# Side-chain changes in an antibody Fv modelled against a DUF406 family protein

The target, a DUF406 family protein from Oceanospirillales: MIKENDITCTACNVMDIGTIIQESDTLAHMRLSGENMDTLQQTLTDLAREVENEPCEIKVIELDNGEREMAFDFSCAAEKLIFEMRARRLM

The starting Fv: VH: QVKLVESGGGVVQPGRSLRLSCEASGFLVSLNGMHWVRQAPGKGLEWVAVIWRHGSRKYYADSVKGRFTISRDNSKNTVFMQMDSLRAEDTAVYYCHRPPNKYDPDEDYWGQGTLVTVSS VL: DIQMTQSPSTLSASVGDRVTITCRASQFISKQLAWYQQKPGKAPKLLIYKASNLKSGVPSRFSGSGSETHFTLTISSLQPDDVATYYCQEQSSRRYTFGQGTKVEIK

The site centred on the target's Glu52–Cys56 loop, flanked by a helix carrying Thr45 and Arg49 and a strand running from Glu57 to Val60. Asp73, the Phe74–Cys76 loop and the loop around Thr26 completed a largely acidic surface. Numbering is sequential along each chain; binder residues are marked VH or VL, and unmarked residues belong to the target.

All structures and binding outcomes here were computed, not measured. Each mutant was compared with the baseline, the best design up to that point.

## 1. VH W52M and VL S92A

Predicted affinity was essentially unchanged, and the starting design remained the baseline. In CDR-H2, VH Met52 packed against Glu54 and Ser75 as the tryptophan had, suggesting that this contact did not require an aromatic ring. In CDR-L3, VL Ser92 had only grazed Arg49 and Pro55, and alanine stayed similarly peripheral. A backbone hydrogen bond to Glu54 passed from VH Gly33 to VH Arg53.

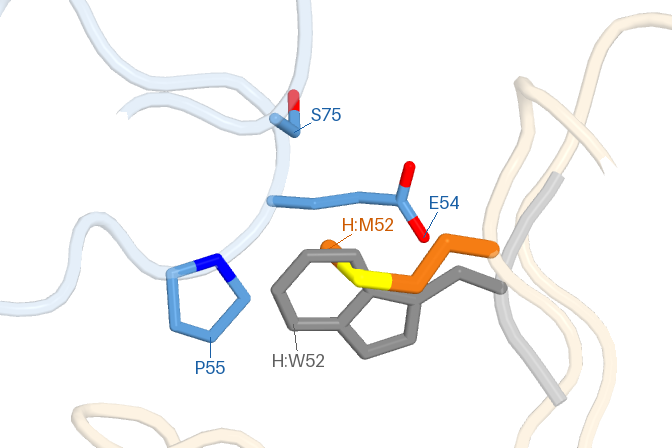
VH W52M beside Glu54, Pro55 and Ser75, with the old side chain in gray, the new one in orange and target residues in blue. These views use one predicted model apiece and draw its polar contacts as dashes; only those that persist from model to model count as bonds in the text.

## 2. VH W52S and VH K102H

This mutant came out behind in the prediction. VH Lys102, in CDR-H3, had hydrogen-bonded to the Val51 backbone, packed on Asn53 and bonded to it through its own backbone. Histidine is shorter and mostly uncharged, while serine at VH 52 offers little of tryptophan's packing surface. Either could have mattered, but the model placed the mutant too uncertainly to tell.

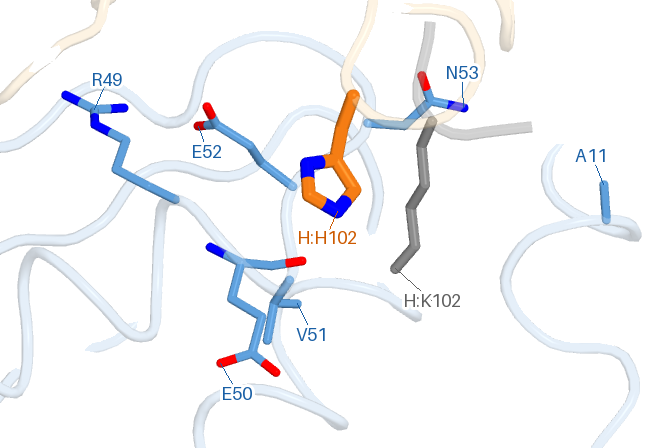
VH K102H with Ala11 and the Arg49–Asn53 stretch.

## 3. VH K102F and VL R94E

Predicted affinity decreased sharply, and no reliable pose emerged. VL Arg94, in CDR-L3, had formed salt bridges with Glu57 and Asp73 and hydrogen bonds to the backbones of Pro55 and Asp73. Glutamate would bring a negative charge to those two acids, and phenylalanine at VH 102 has no side-chain donor for the Val51 carbonyl. Their separate costs were unresolved.

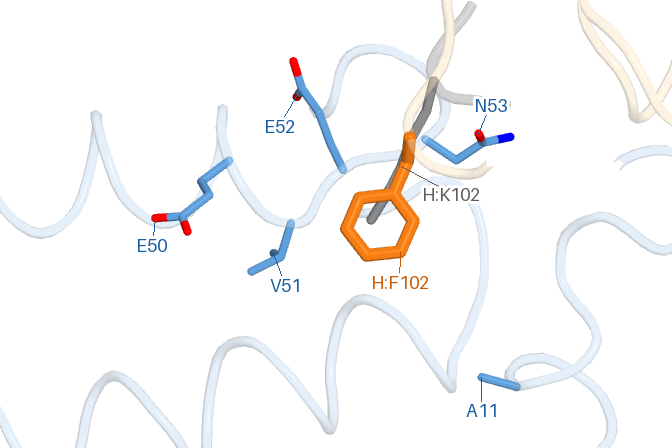
VH K102F with Ala11 and the Glu50–Asn53 stretch.

## 4. VH K102S

On its own, this change decreased predicted affinity. Serine made a hydrogen bond to the Glu52 backbone but kept none of the lysine's contacts with Val51 and Asn53. Lysine's reach and positive charge probably suited the end of this helix, where backbone carbonyls lie exposed.

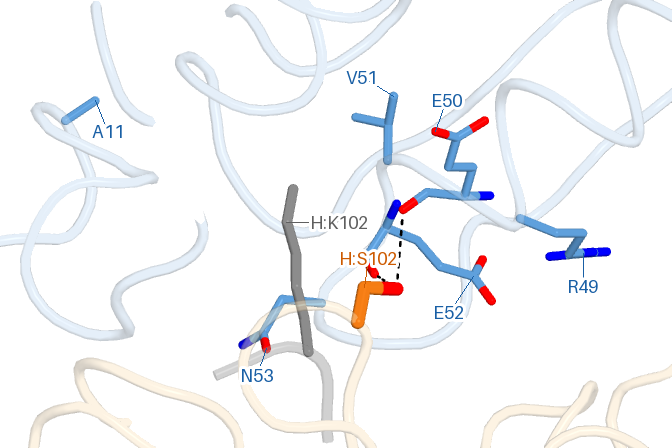
VH K102S shown against Ala11 and Arg49 through Asn53.

## 5. VL R94H

The prediction put this mutant about level with the baseline, which was kept. Histidine held no consistent target contact, so the arginine's salt bridges and hydrogen bonds were gone. The pose shifted: VH Lys102 gained a bond to the Glu52 backbone and VH His54 packed on Cys9, while VH Arg57 lost its links to Asp73 and Phe74. The rearrangement may have compensated, showing that a residue with many contacts can still be replaceable.

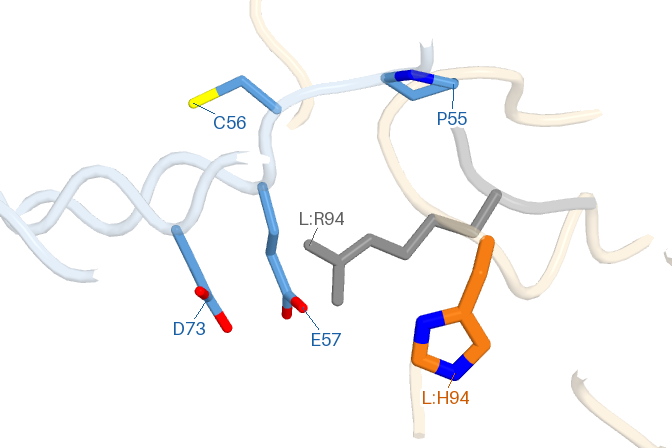
VL R94H near Pro55, Cys56, Glu57 and Asp73.

## 6. VL Q91M and VL R94F

The pair fell far behind in the prediction, with no dependable binding geometry. VL Gln91 had only brushed Pro55, whereas VL Arg94 had paired with Glu57 and Asp73. Since histidine had been tolerated at VL 94, losing those salt bridges seemed an incomplete explanation. A nonpolar ring beside the acids, or methionine disturbing CDR-L3, might have contributed.

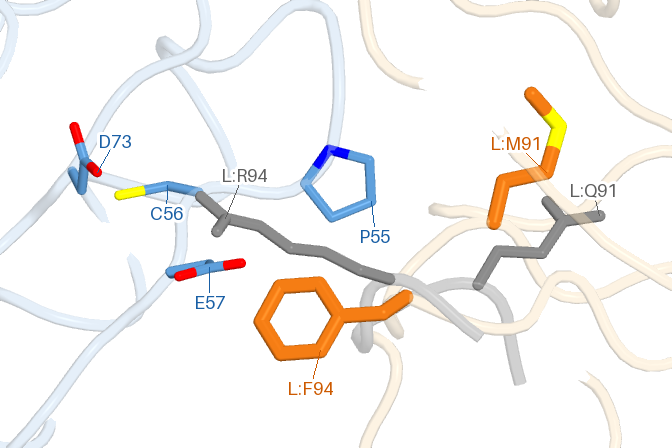
VL R94F and VL Q91M with Pro55, Cys56, Glu57 and Asp73.

## 7. VL S30N and VL Y96H

A large decrease in predicted affinity followed. VL Ser30, in CDR-L1, had made only marginal contact with Arg49, and VL Tyr96, in CDR-L3, had packed on Pro55. Aromatic rings pack well against proline, and the smaller, more polar histidine may have done so poorly. The mutant's placement was uncertain, and neither change could be singled out.

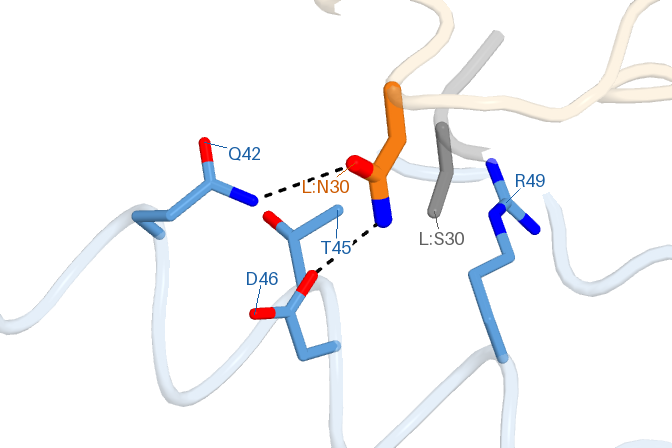
VL S30N beside Gln42, Thr45, Asp46 and Arg49.

## 8. VL S92R

Arginine here came out behind in the prediction and left the pose undefined. The original serine had sat at the fringe of Arg49 and Pro55. A long, positive side chain may have been crowded there or repelled by Arg49, despite the site's overall acidity.

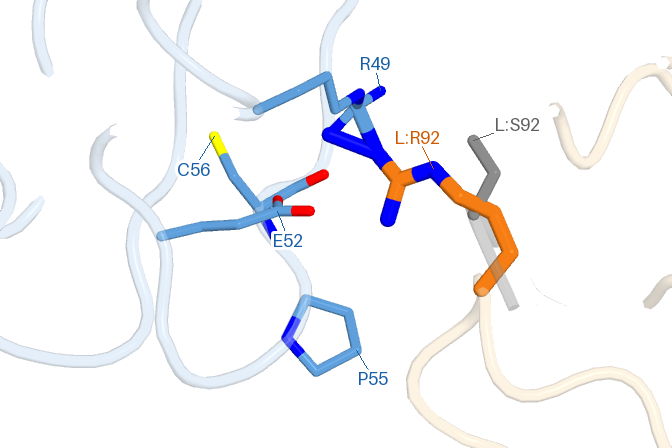
VL S92R with Arg49, Glu52, Pro55 and Cys56.

## 9. VH W52R and VL S30D

Predicted affinity increased, and this mutant became the baseline. VH Arg52 kept the tryptophan's packing on Glu54, exchanged Ser75 for Pro55 and hydrogen-bonded to the Pro55 backbone. VL Asp30 packed on Thr45 and formed a salt bridge with Arg49, which serine had scarcely reached. Both charges complemented their surroundings, so either or both could have helped.

The pose also moved. The backbones of VH Arg53 and VH His54 now bonded to Glu54 in place of VH Gly33, and VH Lys102 reached the Glu52 backbone. VH Arg57 gave up Asp73 and Phe74.

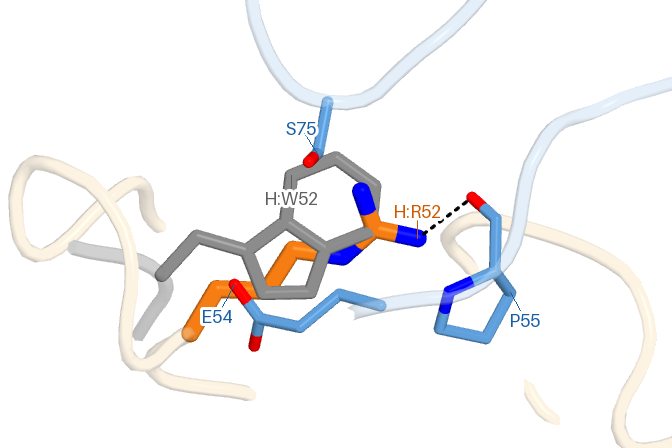
VH W52R with Glu54, Pro55 and Ser75.

## 10. VH Y103H and VL S93D

Against the new baseline, predicted affinity decreased. In CDR-H3, VH Tyr103 had hydrogen-bonded to Asn53, which the shorter histidine hardly reached. In CDR-L3, VL Asp93 packed on Glu57 as serine had, but brought two negative charges together. The lost bond and the repulsion were both plausible causes.

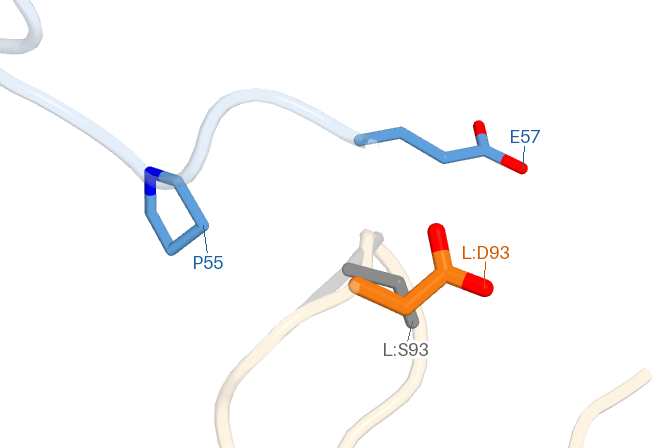
VL S93D next to Pro55 and Glu57.

## 11. VH R53E and VL Y96H

The prediction placed this mutant behind the baseline. VH Glu53, in CDR-H2, kept the arginine's backbone bond and packing with Glu54, but set a like charge beside it. VL His96 lost the tyrosine's steady contact with Pro55. Nearby, VH Arg52 traded its Pro55 hydrogen bond for a salt bridge with Glu54. Both mutants containing VL Y96H had now fared worse, which cast suspicion on that change without isolating it.

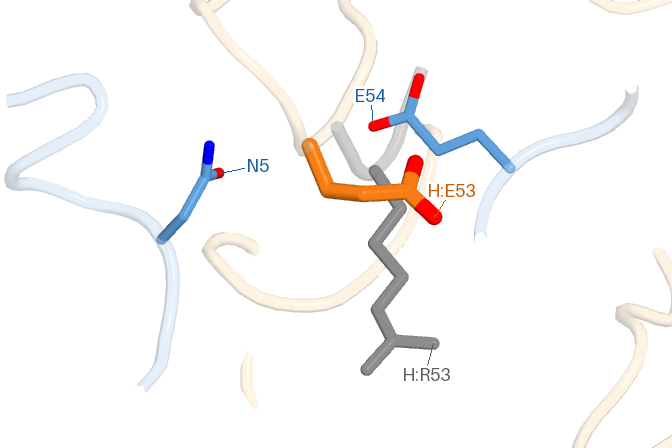
VH R53E with Asn5 and Glu54.

## 12. VH R53I and VH R57K

Predicted affinity held about steady, and the baseline stood. VH Ile53 preserved both the backbone hydrogen bond and the packing with Glu54, suggesting that this position did not need a positive charge. Further along CDR-H2, VH Arg57 had packed on Ser75 and bonded to its backbone. Lysine made only glancing contact, at no evident net cost.

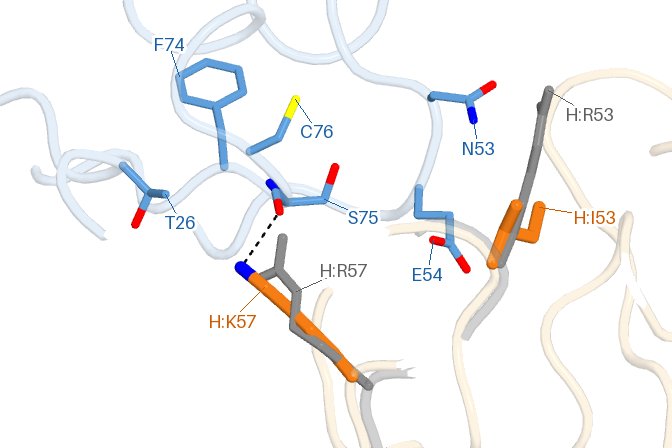
VH R57K and VH R53I with Thr26, Asn53, Glu54 and Phe74–Cys76.

## 13. VL S92N

This single change came out ahead in the prediction and was carried forward. Serine had lain loosely near Arg49 and Pro55–Glu57, whereas asparagine hydrogen-bonded to both Arg49 and the Ile58 backbone. Its compact, neutral amide can accept and donate hydrogen bonds, which probably let it link helix and strand without the bulk or charge of arginine. The gain came despite VL Phe28 losing its packing on Thr45.

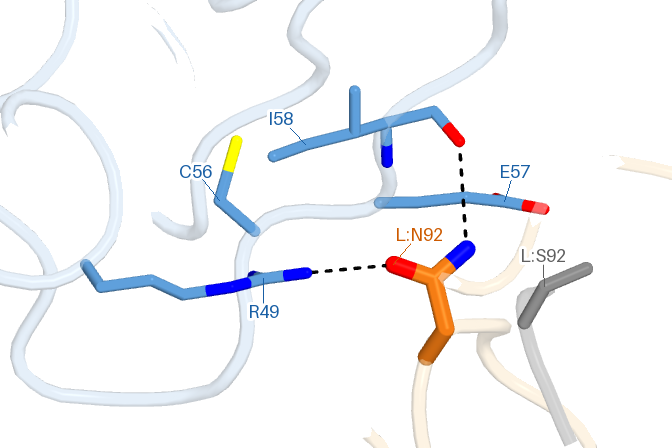
VL S92N with Arg49, Cys56, Glu57 and Ile58.

## 14. VH D104Y and VL N92P

Predicted affinity decreased steeply, and the model found no convincing pose. VH Asp104, in CDR-H3, had packed on Lys3 and formed a salt bridge that tyrosine could not reproduce. Proline at VL 92 removed the amide that had engaged Arg49 and Ile58, and might also have distorted the loop. The damage could not be divided between them.

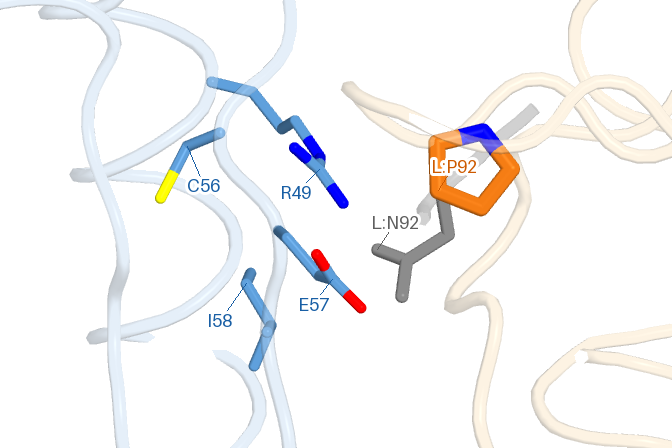
VL N92P beside Arg49 and Cys56–Ile58.

## 15. VH L31I and VL D30T

These two changes came out far behind in the prediction. In CDR-H1, VH Leu31 had packed on Asp6, but isoleucine made no lasting contact. VL Thr30 packed on Thr45 and Ile58, and replaced the Arg49 salt bridge with a hydrogen bond. Weaker charge pairing was a plausible contributor, although these modest contact differences did not fully explain so large a drop.

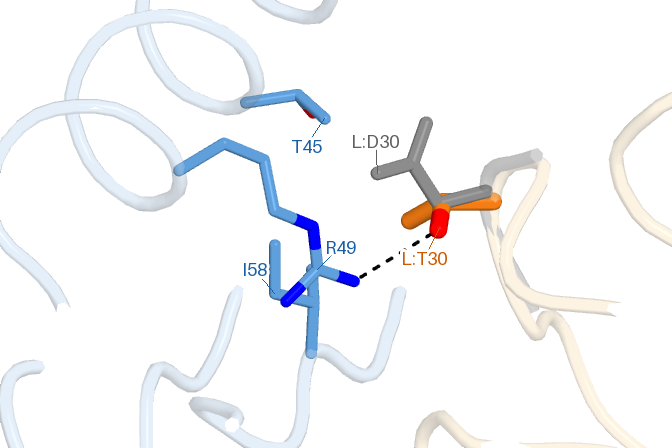
VL D30T with Thr45, Arg49 and Ile58.

## 16. VL Q91R and VL S93T

With this pair, predicted affinity increased, and both changes entered the baseline. VL Arg91 only skimmed Pro55, like the glutamine before it, and VL Thr93 packed on Glu57 as serine had. The contacts therefore did not explain the gain. Added positive charge near an acidic surface, or a steadier CDR-L3, remained possibilities.

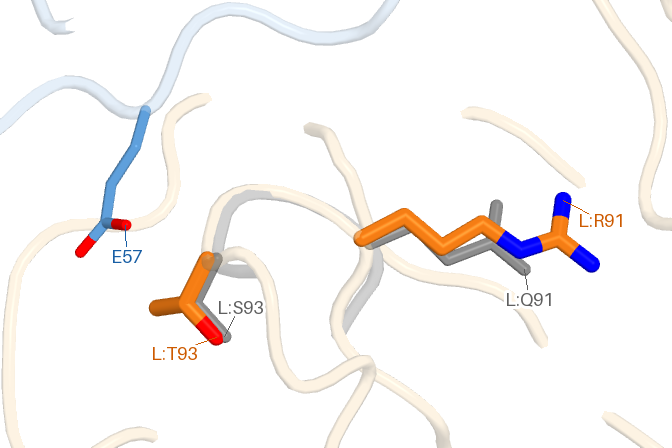
VL S93T and VL Q91R, shown with Glu57.

## 17. VH R52Y and VL N92Y

The mutant finished well behind in the prediction, with a large loss that left the baseline in place. VH Arg52 had packed on Glu54 and bonded to the Pro55 backbone, while VL Asn92 had bonded to Arg49 and the Ile58 backbone. Rigid tyrosine rings may have been unable to reproduce that geometry, but no trustworthy pose was available to confirm this or separate the changes.

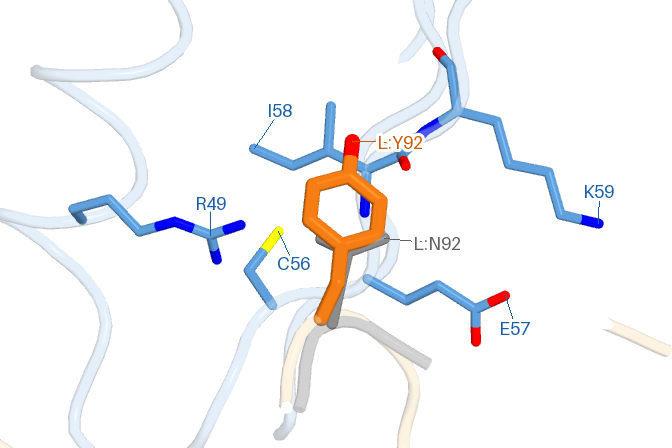
VL N92Y laid onto the baseline's pose, with Arg49 and Cys56–Lys59.

## The best design and what the target favored

Mutant 16 was the best overall, with a confidently modelled interface and predicted affinity far above that of the starting Fv. It carried VH W52R together with VL S30D, Q91R, S92N and S93T.

Its sequence: VH: QVKLVESGGGVVQPGRSLRLSCEASGFLVSLNGMHWVRQAPGKGLEWVAVIRRHGSRKYYADSVKGRFTISRDNSKNTVFMQMDSLRAEDTAVYYCHRPPNKYDPDEDYWGQGTLVTVSS VL: DIQMTQSPSTLSASVGDRVTITCRASQFIDKQLAWYQQKPGKAPKLLIYKASNLKSGVPSRFSGSGSETHFTLTISSLQPDDVATYYCQERNTRRYTFGQGTKVEIK

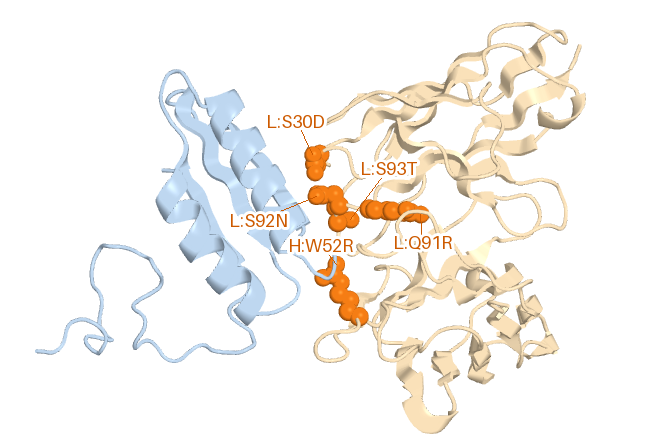
The whole final complex, with the target in pale blue, the Fv in pale orange and side chains that differ from the start as orange spheres.

Around Arg49, the predictions favored an acid at VL 30 and a compact amide at VL 92 that also reached the Ile58 backbone. The asparagine was the only improvement traced to a single change. VL Gln32 added packing on Arg49, and VL Phe28 covered Ile58 and Val60.

Along the acidic central loop, they favored long, positive hydrogen-bond donors: VH Arg52 for the Pro55 backbone, and VH Lys102 for the backbones of Glu50 and Glu52. VH Arg53 and VH His54 held Glu54 through their own backbones, and tyrosines at VH 103 and VL 96 engaged Asn53 and Pro55. VL Arg94 paired with Glu57 and Asp73, although histidine had matched it in the starting design. VL Arg91 and VL Thr93 were favored together, for reasons that stayed unclear.

The clearest things to avoid were serine at VH 102 and arginine at VL 92, each of which lowered predicted affinity alone. Paired changes also argued against acids facing Glu54, Glu57 or Asp73, histidine in place of either tyrosine, and proline or tyrosine at VL 92. Overall, the predictions favored matching charge locally, with positive groups toward the acidic loop and strand and a negative one toward Arg49.